Scientist: What surface of the target does this nanobody cover?

Colleague: The site of interest is a patch of beta strands and adjoining loops on a CS domain-containing protein from Ostreococcus tauri. The structures and outcomes all come from computation, not experiment.

Scientist: Here is the target, possibly one domain of the protein: MDYSRFDAIELSSEDEEEEEEKRLICERRAAHDAVRRAMESRKRGDAREEIFGLGAGHHGEDVVSLREYAWEDGEREVRVCVELPEEDMSIISSGFRSHSLNVELCGTRRYRFAVAELSMEIRPNQSECFIDEYGRRLVCKIVKFGKCPWSVLACT

And the starting nanobody: QVQLVESGGGVVQTGDSLMLSCTVSGHSLSKASMGWFRQTPRKQREFVAAIDNKADWEIYGNSVKGRFTVSRDNAKNMVYLRMNSLKPEDTAVYFCAVLEKLGRSLNSAENYDYWGQGTQVTVSS

Co-folded model of the target and the binder:
């Protein structure tokens, strides 16, 4: 009796259809976003140059790329975790754009974590990164433009 | 050949603590990510917790954040889920899983390569 009073609402075929419809909407949005990114890239030239920017030193010198990461797909944000190779590192610069991020770090060497093409559009002004309290990890909090799930962090 | 066996499930009361274990055999998983998921009869699998061995990064589902802790013991090839302050809503079959592929999110069940058979946790009022 008590368990039946407010039993979990049985999932119906309508709920399954609603979830499938949401998935299709997100797939269309992803497709439209990809087309828009391609058009923006043509208009502005090489998007890689924007991602890496021009700093005091030249990009591509003795900069070690951090390529391994773990990530969590949230409803409103994505969180990325990158293990740092040294203790006591500092963030030199960080940049978020509508489909990319670039973080430069300094320890005994220069390091970079960058994603040239994120899965979908983000809100750059609300996105941030920081080194955790133990100095061991770079955490990037990437605020999504929409609420669609990401199957991967980066487009290839 | 890879087998995952969950243990430690049972019947407990609201507010109790319980620790689940997952033993992995047939493969060394010292570099793989491990996840815990749970399922009730009427819902799809819900993400509970995951741990990325390389980053020592733990992530939690919103419903369990602050109450559950995931950990691993690479020497024993085991992963654990410590569940504190259990609620009736935590009643489910709990599964552990292994994610070997790079670049996949830790909180999506479809990304996981190997699954255990599950252990029942029942929380009484």
């Amino acid at each position: 009796m008590d368990y039946s009073r407010f039993d979990a609402i049985e999932l119906s075929s309508e709920d399954e259809e609603e979830e499938e419809e949401k998935r299709l909407i997100c797939e269309r949005r992803a497709a439209h976003d990809a087309v828009r990114r391609a058009m923006e890239s043509r208009k502005r030239g090489d998007a890689r140059e924007e991602i890496f920017g021009l700093g005091a030193g030249h990009h591509g010198e003795d900069v070690v790329s951090l390529r391994e990461y773990a990530w969590e797909d949230g409803e409103r944000e994505v969180r990325v975790c990158v293990e740092l190779p040294e203790e006591d590192m500092s963030i030199i610069s960080s940049g978020f754009r509508s489909h990319s991020l670039n973080v430069e770090l300094c320890g005994t060497r220069r390091y970079r974590f960058a994603v040239a093409e994120l899965s979908m559009e983000i809100r750059p002004n609300q996105s941030e990164c920081f080194i955790d309290e133990y100095g061991r990890r770079l955490v990037c909090k990437i605020v999504k433009f929409g609420k669609c799930p990401w199957s991967v962090l980066a487009c290839t | 050949q890879v087998q995952l066996v969950e243990s430690g499930g049972g019947v407990v009361q609201t507010g109790d603590s319980l620790m689940l274990s997952c033993t992995v055999s047939g493969h060394s998983l010292s570099k793989a990510s491990m996840g815990w998921f749970r399922q009730t009869p009427r819902k799809q699998r819900e993400f509970v917790a995951a741990i990325d061995n390389k980053a020592d990064w733990e992530i939690y589902g919103n419903s369990v954040k602050g109450r559950f802790t995931v950990s691993r013991d690479n020497a024993k090839n085991m992963v654990y889920l410590r569940m504190n302050s259990l609620k009736p809503e935590d009643t489910a079959v709990y599964f552990c899983a292994v994610l070997e592929k790079l670049g996949r999110s830790l909180n999506s069940a479809e990304n996981y390569d190997y699954w255990g058979q599950g252990t029942q946790v029942t929380v009484s009022s």

Numbering is sequential along each chain, and the incumbent is the best design so far. How does R104V, in the binder's CDR3, fare against the start?

Colleague: It is predicted to fare worse. Valine replaces a long, positive side chain with a short, greasy one. Neither design can be placed reliably on the target, so contacts offer no explanation.

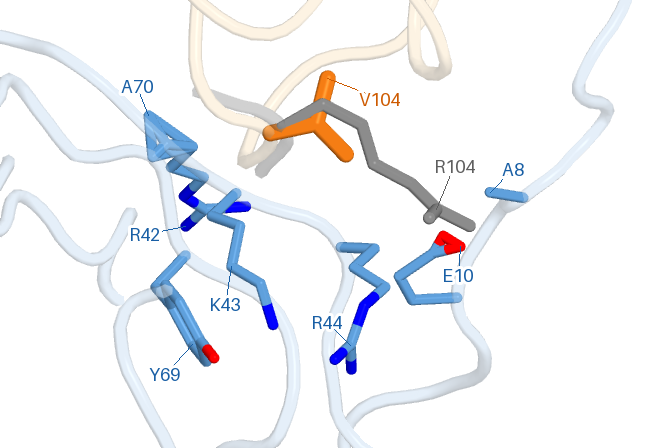
R104V near the target's Arg42, Tyr69 and Ala70, with the old side chain gray, the new one orange and target residues blue. These views use one predicted model apiece and draw its polar contacts as dashes; the description keeps to bonds found in a majority of the models.

Scientist: What would you expect K54Y/W57L, in CDR2, to do to binding?

Colleague: Probably weaken it. A charge gives way to an aromatic ring, and a large ring to leucine. The binding position stays uncertain, and the two effects can't be separated.

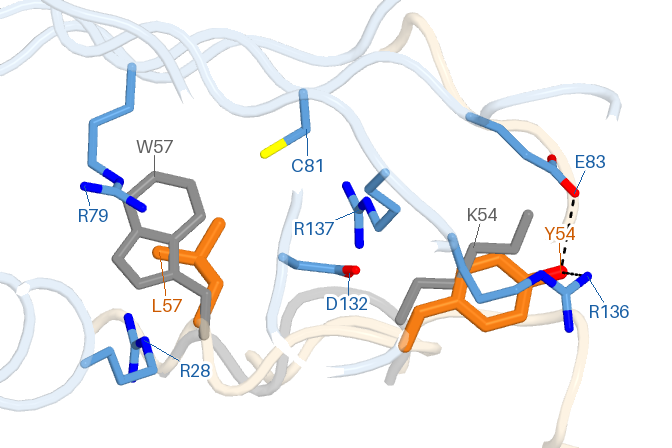
K54Y/W57L with the target's Arg79, Cys81, Glu83 and Arg137.

Scientist: Does I59G/S105R bind more poorly than the incumbent, or better?

Colleague: More poorly, by prediction. It strips a side chain from CDR2 and adds a bulky cation to CDR3, again without a trustworthy model of the complex.

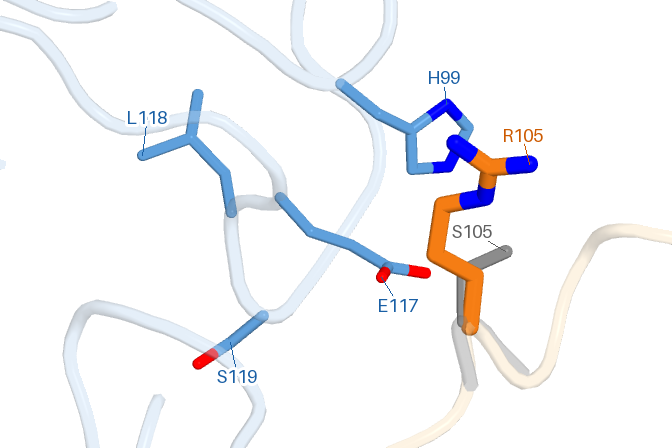
S105R, from I59G/S105R, near the target's His99, Glu117 and Leu118.

Scientist: What does N107D, in CDR3, do to the strength of the complex?

Colleague: It is expected to weaken it. Aspartate keeps asparagine's shape and adds negative charge, but I can't say what it faces.

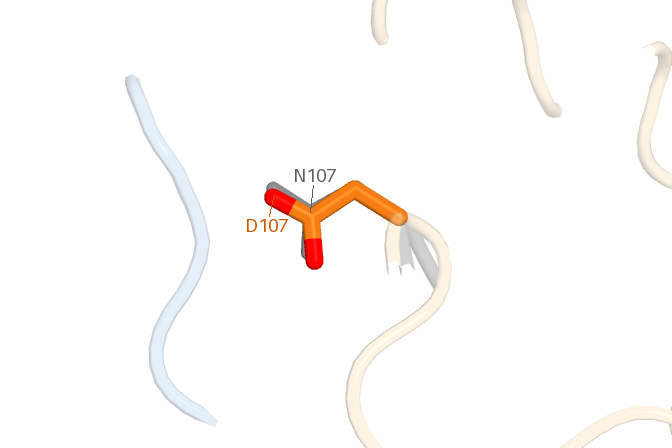
N107D, with no target residue close enough to draw.

Scientist: Is I59Y tolerated without loss of affinity?

Colleague: No, predicted affinity falls. An aromatic ring at this CDR2 position leaves the placement unresolved.

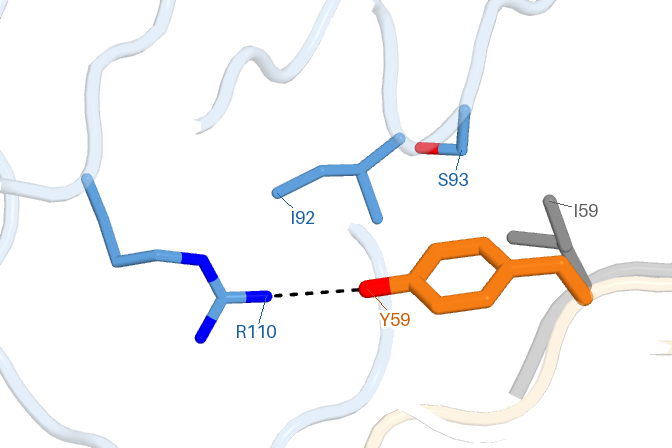
I59Y near the target's Ile92, Ser93 and Arg110.

Scientist: How does N107R compare with the incumbent?

Colleague: It comes out worse in the predictions. Neither charge at this position helps the nanobody find a definite site.

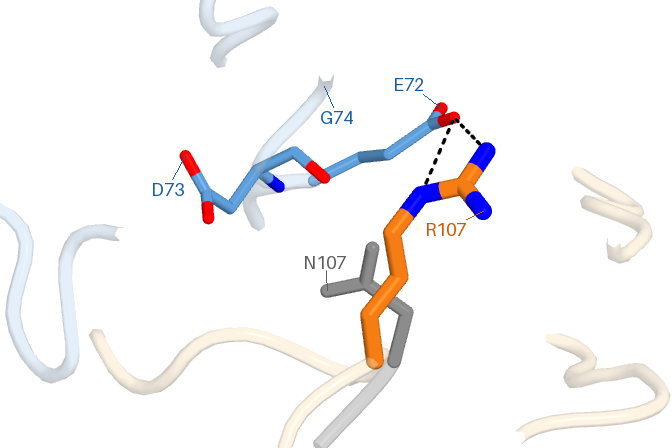
N107R with the target's Glu72, Asp73 and Gly74.

Scientist: What would you expect from K54R/W57F?

Colleague: Probably weaker binding. Both CDR2 changes are conservative, keeping a positive charge and an aromatic ring, and there are no dependable contacts to explain the drop.

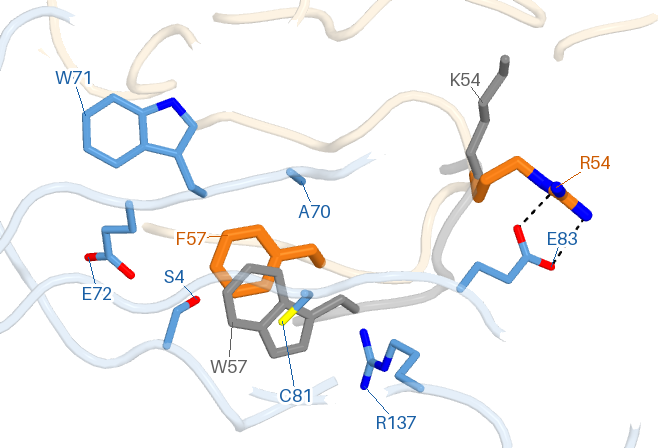
K54R/W57F with the target's Ala70, Trp71, Glu83 and Arg137.

Scientist: Is D52R, in CDR2, a poorer binder than the incumbent or a better one?

Colleague: A poorer one, as modelled. Reversing the charge leaves the docking uncertain, so the starting design remains the incumbent.

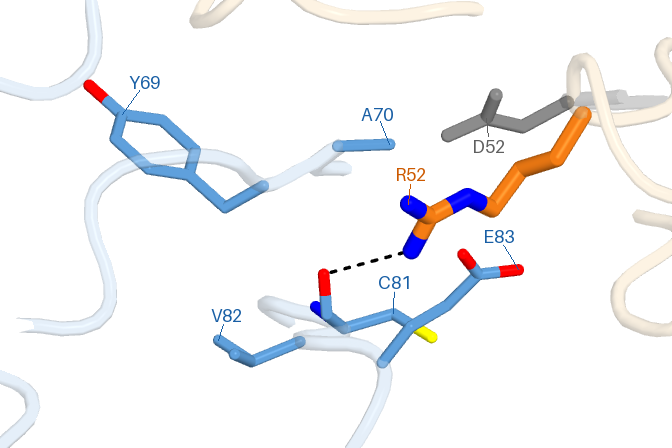
D52R with the target's Tyr69, Ala70, Cys81 and Glu83.

Scientist: What does A55L, also in CDR2, do to the complex?

Colleague: It greatly strengthens it in the predictions. With alanine there is no credible placement, whereas Leu55 settles against the target's Ala70, Cys81 and Glu83. Alanine and cysteine offer a low, nonpolar patch on the strands, and leucine probably has the reach to cover it. This design becomes the incumbent.

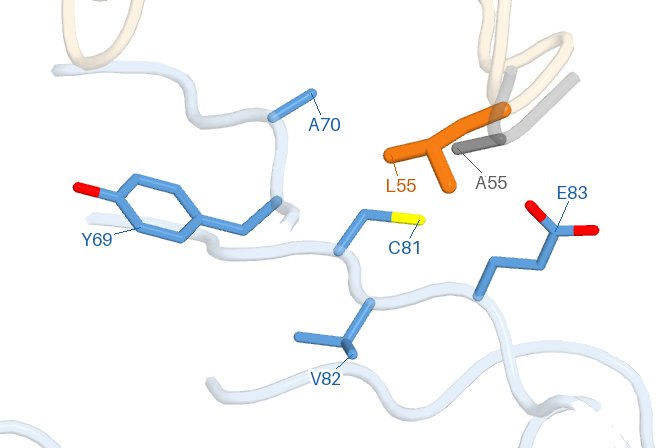
A55L with the target's Ala70, Cys81 and Glu83.

Scientist: Is K54R tolerated on that background?

Colleague: Yes, with predicted affinity about unchanged. In CDR2, Lys54 lies against the target's Glu68 and forms a salt bridge with it. Arginine keeps the bridge but loses the close packing, so either cation seems to serve. The incumbent keeps its lysine.

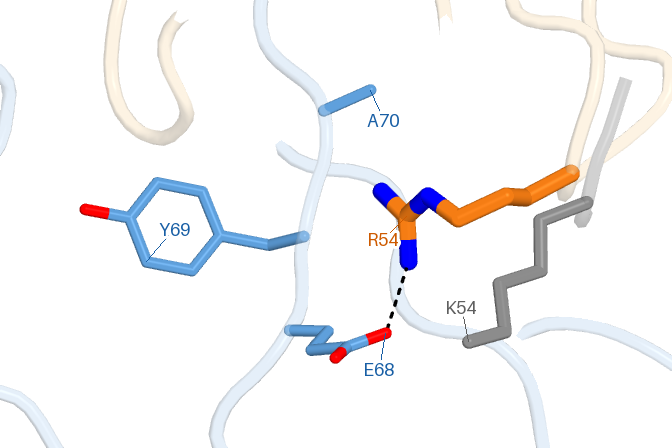
K54R with the target's Glu68, Tyr69 and Ala70.

Scientist: How does L55Y/G103M fare?

Colleague: Far worse, by prediction. In the incumbent, Leu55 covers the target's Ala70 and Cys81, and the backbone of Gly103 in CDR3 hydrogen-bonds to the target's Trp71. The variant has no dependable placement. Tyrosine may be too bulky, or methionine may crowd a spot where glycine lets the backbone come close; this pair can't tell us which.

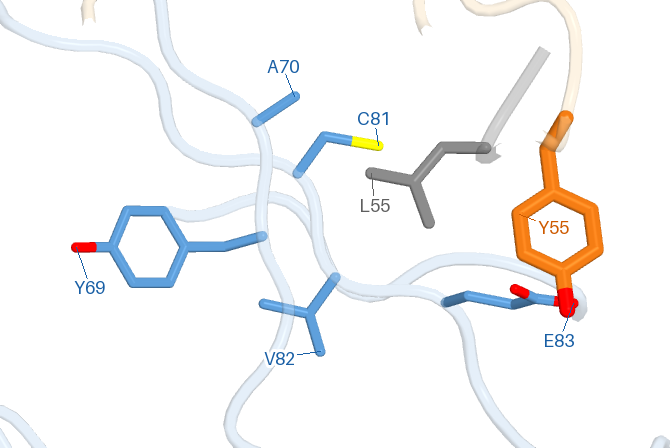
L55Y, from L55Y/G103M, with the target's Ala70, Cys81 and Glu83.

Scientist: What would you expect D52W/R104V to do to binding?

Colleague: Probably strengthen it a great deal. The binder's Asp52 touches only the target's Ala70, whereas Trp52 spreads across Glu68, Tyr69, Ala70 and Cys81. At 104, arginine merely grazes the target's Trp71, Ser151 and Val152, and valine just brushes Trp71.

CDR2 also rearranges. Leu55 leaves Ala70 and Cys81, both Leu55 and Trp57 come against the target's Arg137, and Lys54 meets the target's Glu83. Putting a broad ring in place of an acid near other acids is a plausible reason for the gain, but neither change is tested alone on this background. Both go into the new incumbent.

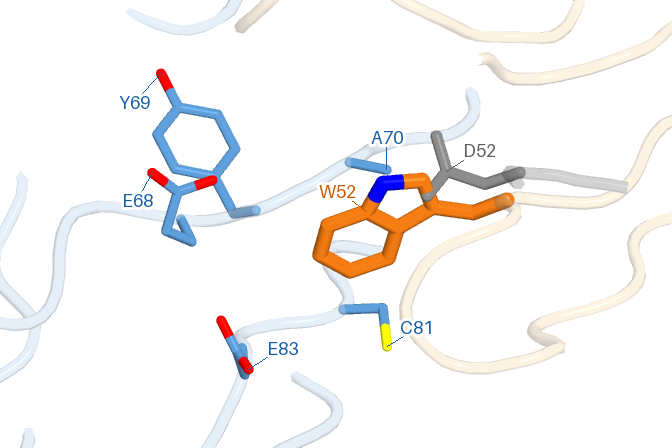
D52W, from D52W/R104V, with the target's Glu68, Tyr69, Ala70 and Cys81.

Scientist: Does D56T/I59K, in CDR2, bind better or more poorly than that?

Colleague: Much more poorly, the predictions say. The binder's Asp56 uses its backbone to hydrogen-bond to the target's Arg137, and Ile59 rests against the target's Glu72. With both changed, the placement becomes unreliable. Branched threonine might disturb the loop, or isoleucine's packing might be missed. Offering lysine near an acid evidently isn't enough.

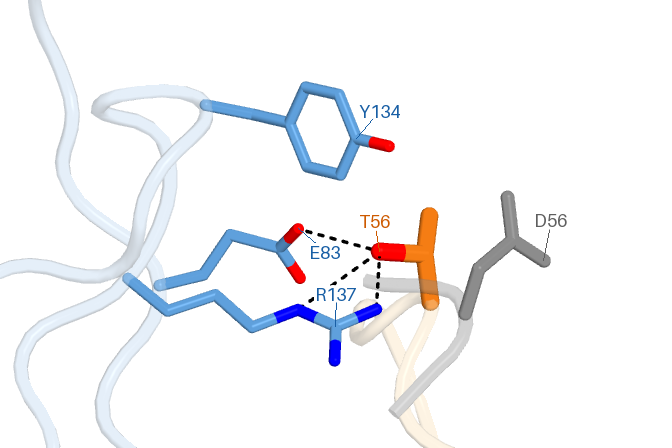
D56T, from D56T/I59K, with the target's Glu83, Tyr134 and Arg137.

Scientist: What does S105D, in CDR3, do to the strength of the complex?

Colleague: It weakens it sharply, as computed. Like serine, aspartate sits against the target's Trp71, and it adds a hydrogen bond to the backbone of the target's Asp73. The binder's Leu102 also reaches Glu68, but its Asn107 loses touch with Glu72 and Asp73. I suspect that a larger, negative side chain beside those two acids unsettles the loop, costing more than the new bond returns.

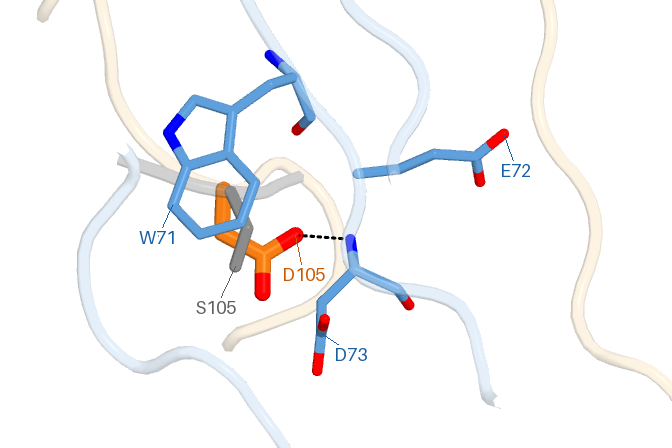
S105D with the target's Trp71, Glu72 and Asp73.

Scientist: Is L55W tolerated without loss of affinity?

Colleague: No, much of the predicted affinity is lost. Tryptophan keeps leucine's contacts with the target's Glu83 and Arg137, including the backbone hydrogen bond, and adds Arg136. Its CDR2 neighbours suffer, however: Asp56 loses its hydrogen bond to Arg137, and Trp57 parts from the target's Arg79. The ring probably pushes the loop out of position.

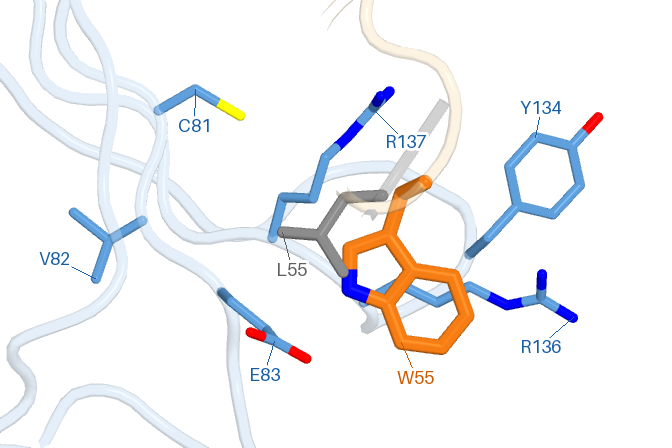
L55W with the target's Glu83, Arg136 and Arg137.

Scientist: How does S105F fare against the incumbent?

Colleague: Far worse in the predictions. Ser105 lies against the target's Trp71, and with phenylalanine the nanobody can no longer be positioned with confidence. Taken with aspartate, this suggests little room for anything larger than serine.

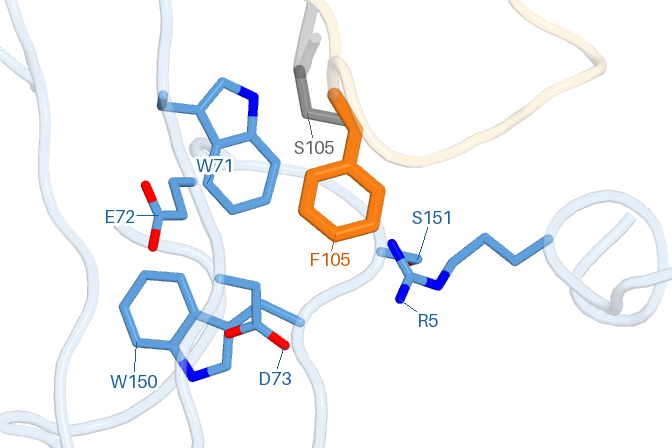
S105F with the target's Trp71, Glu72, Asp73 and Trp150.

Scientist: What would you expect K54R to do on the present incumbent?

Colleague: Probably strengthen binding. Lys54 now forms salt bridges with the target's Glu68 and Glu83 and rests against Glu83, and arginine does the same. The gains are in CDR3: Leu102 meets Glu68, while Gly103 and Val104 form backbone-to-backbone hydrogen bonds with the target's Tyr69 and Trp71, respectively.

Arginine's broad charged group may span the two acids in a way that seats CDR3 better. That would fit its making no difference earlier, when it bridges only to Glu68. The change is kept.

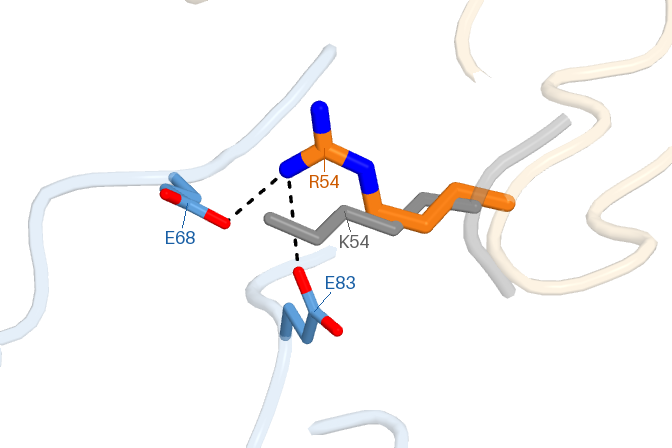
K54R with the target's Glu68 and Glu83.

Scientist: Which design is best overall?

Colleague: The one carrying D52W/K54R/A55L/R104V. It is predicted to bind far better than the start, with a confidently modelled interface.

Its sequence is: QVQLVESGGGVVQTGDSLMLSCTVSGHSLSKASMGWFRQTPRKQREFVAAIWNRLDWEIYGNSVKGRFTVSRDNAKNMVYLRMNSLKPEDTAVYFCAVLEKLGVSLNSAENYDYWGQGTQVTVSS

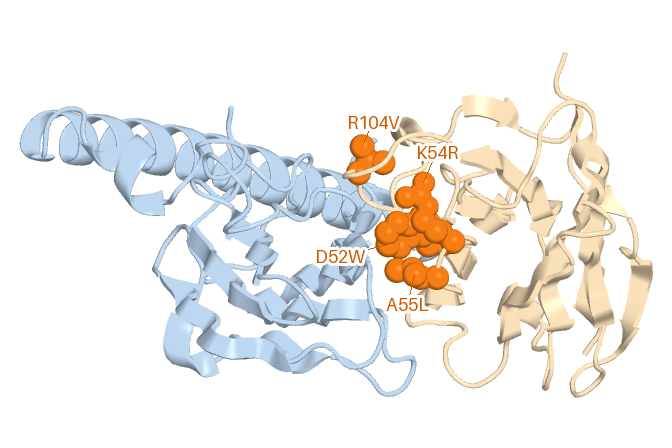
The whole final complex, with the target pale blue, the binder pale orange and the side chains that differ from the start as orange spheres.

Scientist: So what does this target want from a binder?

Colleague: The predictions favor nonpolar cover over the target's Ala70 and Cys81, supplied in CDR2 by Trp52 and Trp57, with a cation at 54, preferably arginine, between the target's Glu68 and Glu83. Position 55 suits a medium-sized hydrophobic side chain such as leucine, beside the target's Arg137, which hydrogen-bonds to the backbones of the binder's Leu55 and Asp56. The binder's Ile59 adds packing against Glu72.

CDR3 works largely through its main chain. Gly103, Val104 and Leu106 pair with the target's strand at Tyr69 and Trp71, while a small Ser105 rests on Trp71 and Asn107 reaches Glu72 and Asp73.

The predictions disfavor large rings at 55 and acid or bulk at 105. Gly103, Asp56 and Ile59 are best left alone, though that evidence comes from paired changes or uncertain placements. Above all, avoid gaining a local contact at the cost of those its neighbours already make.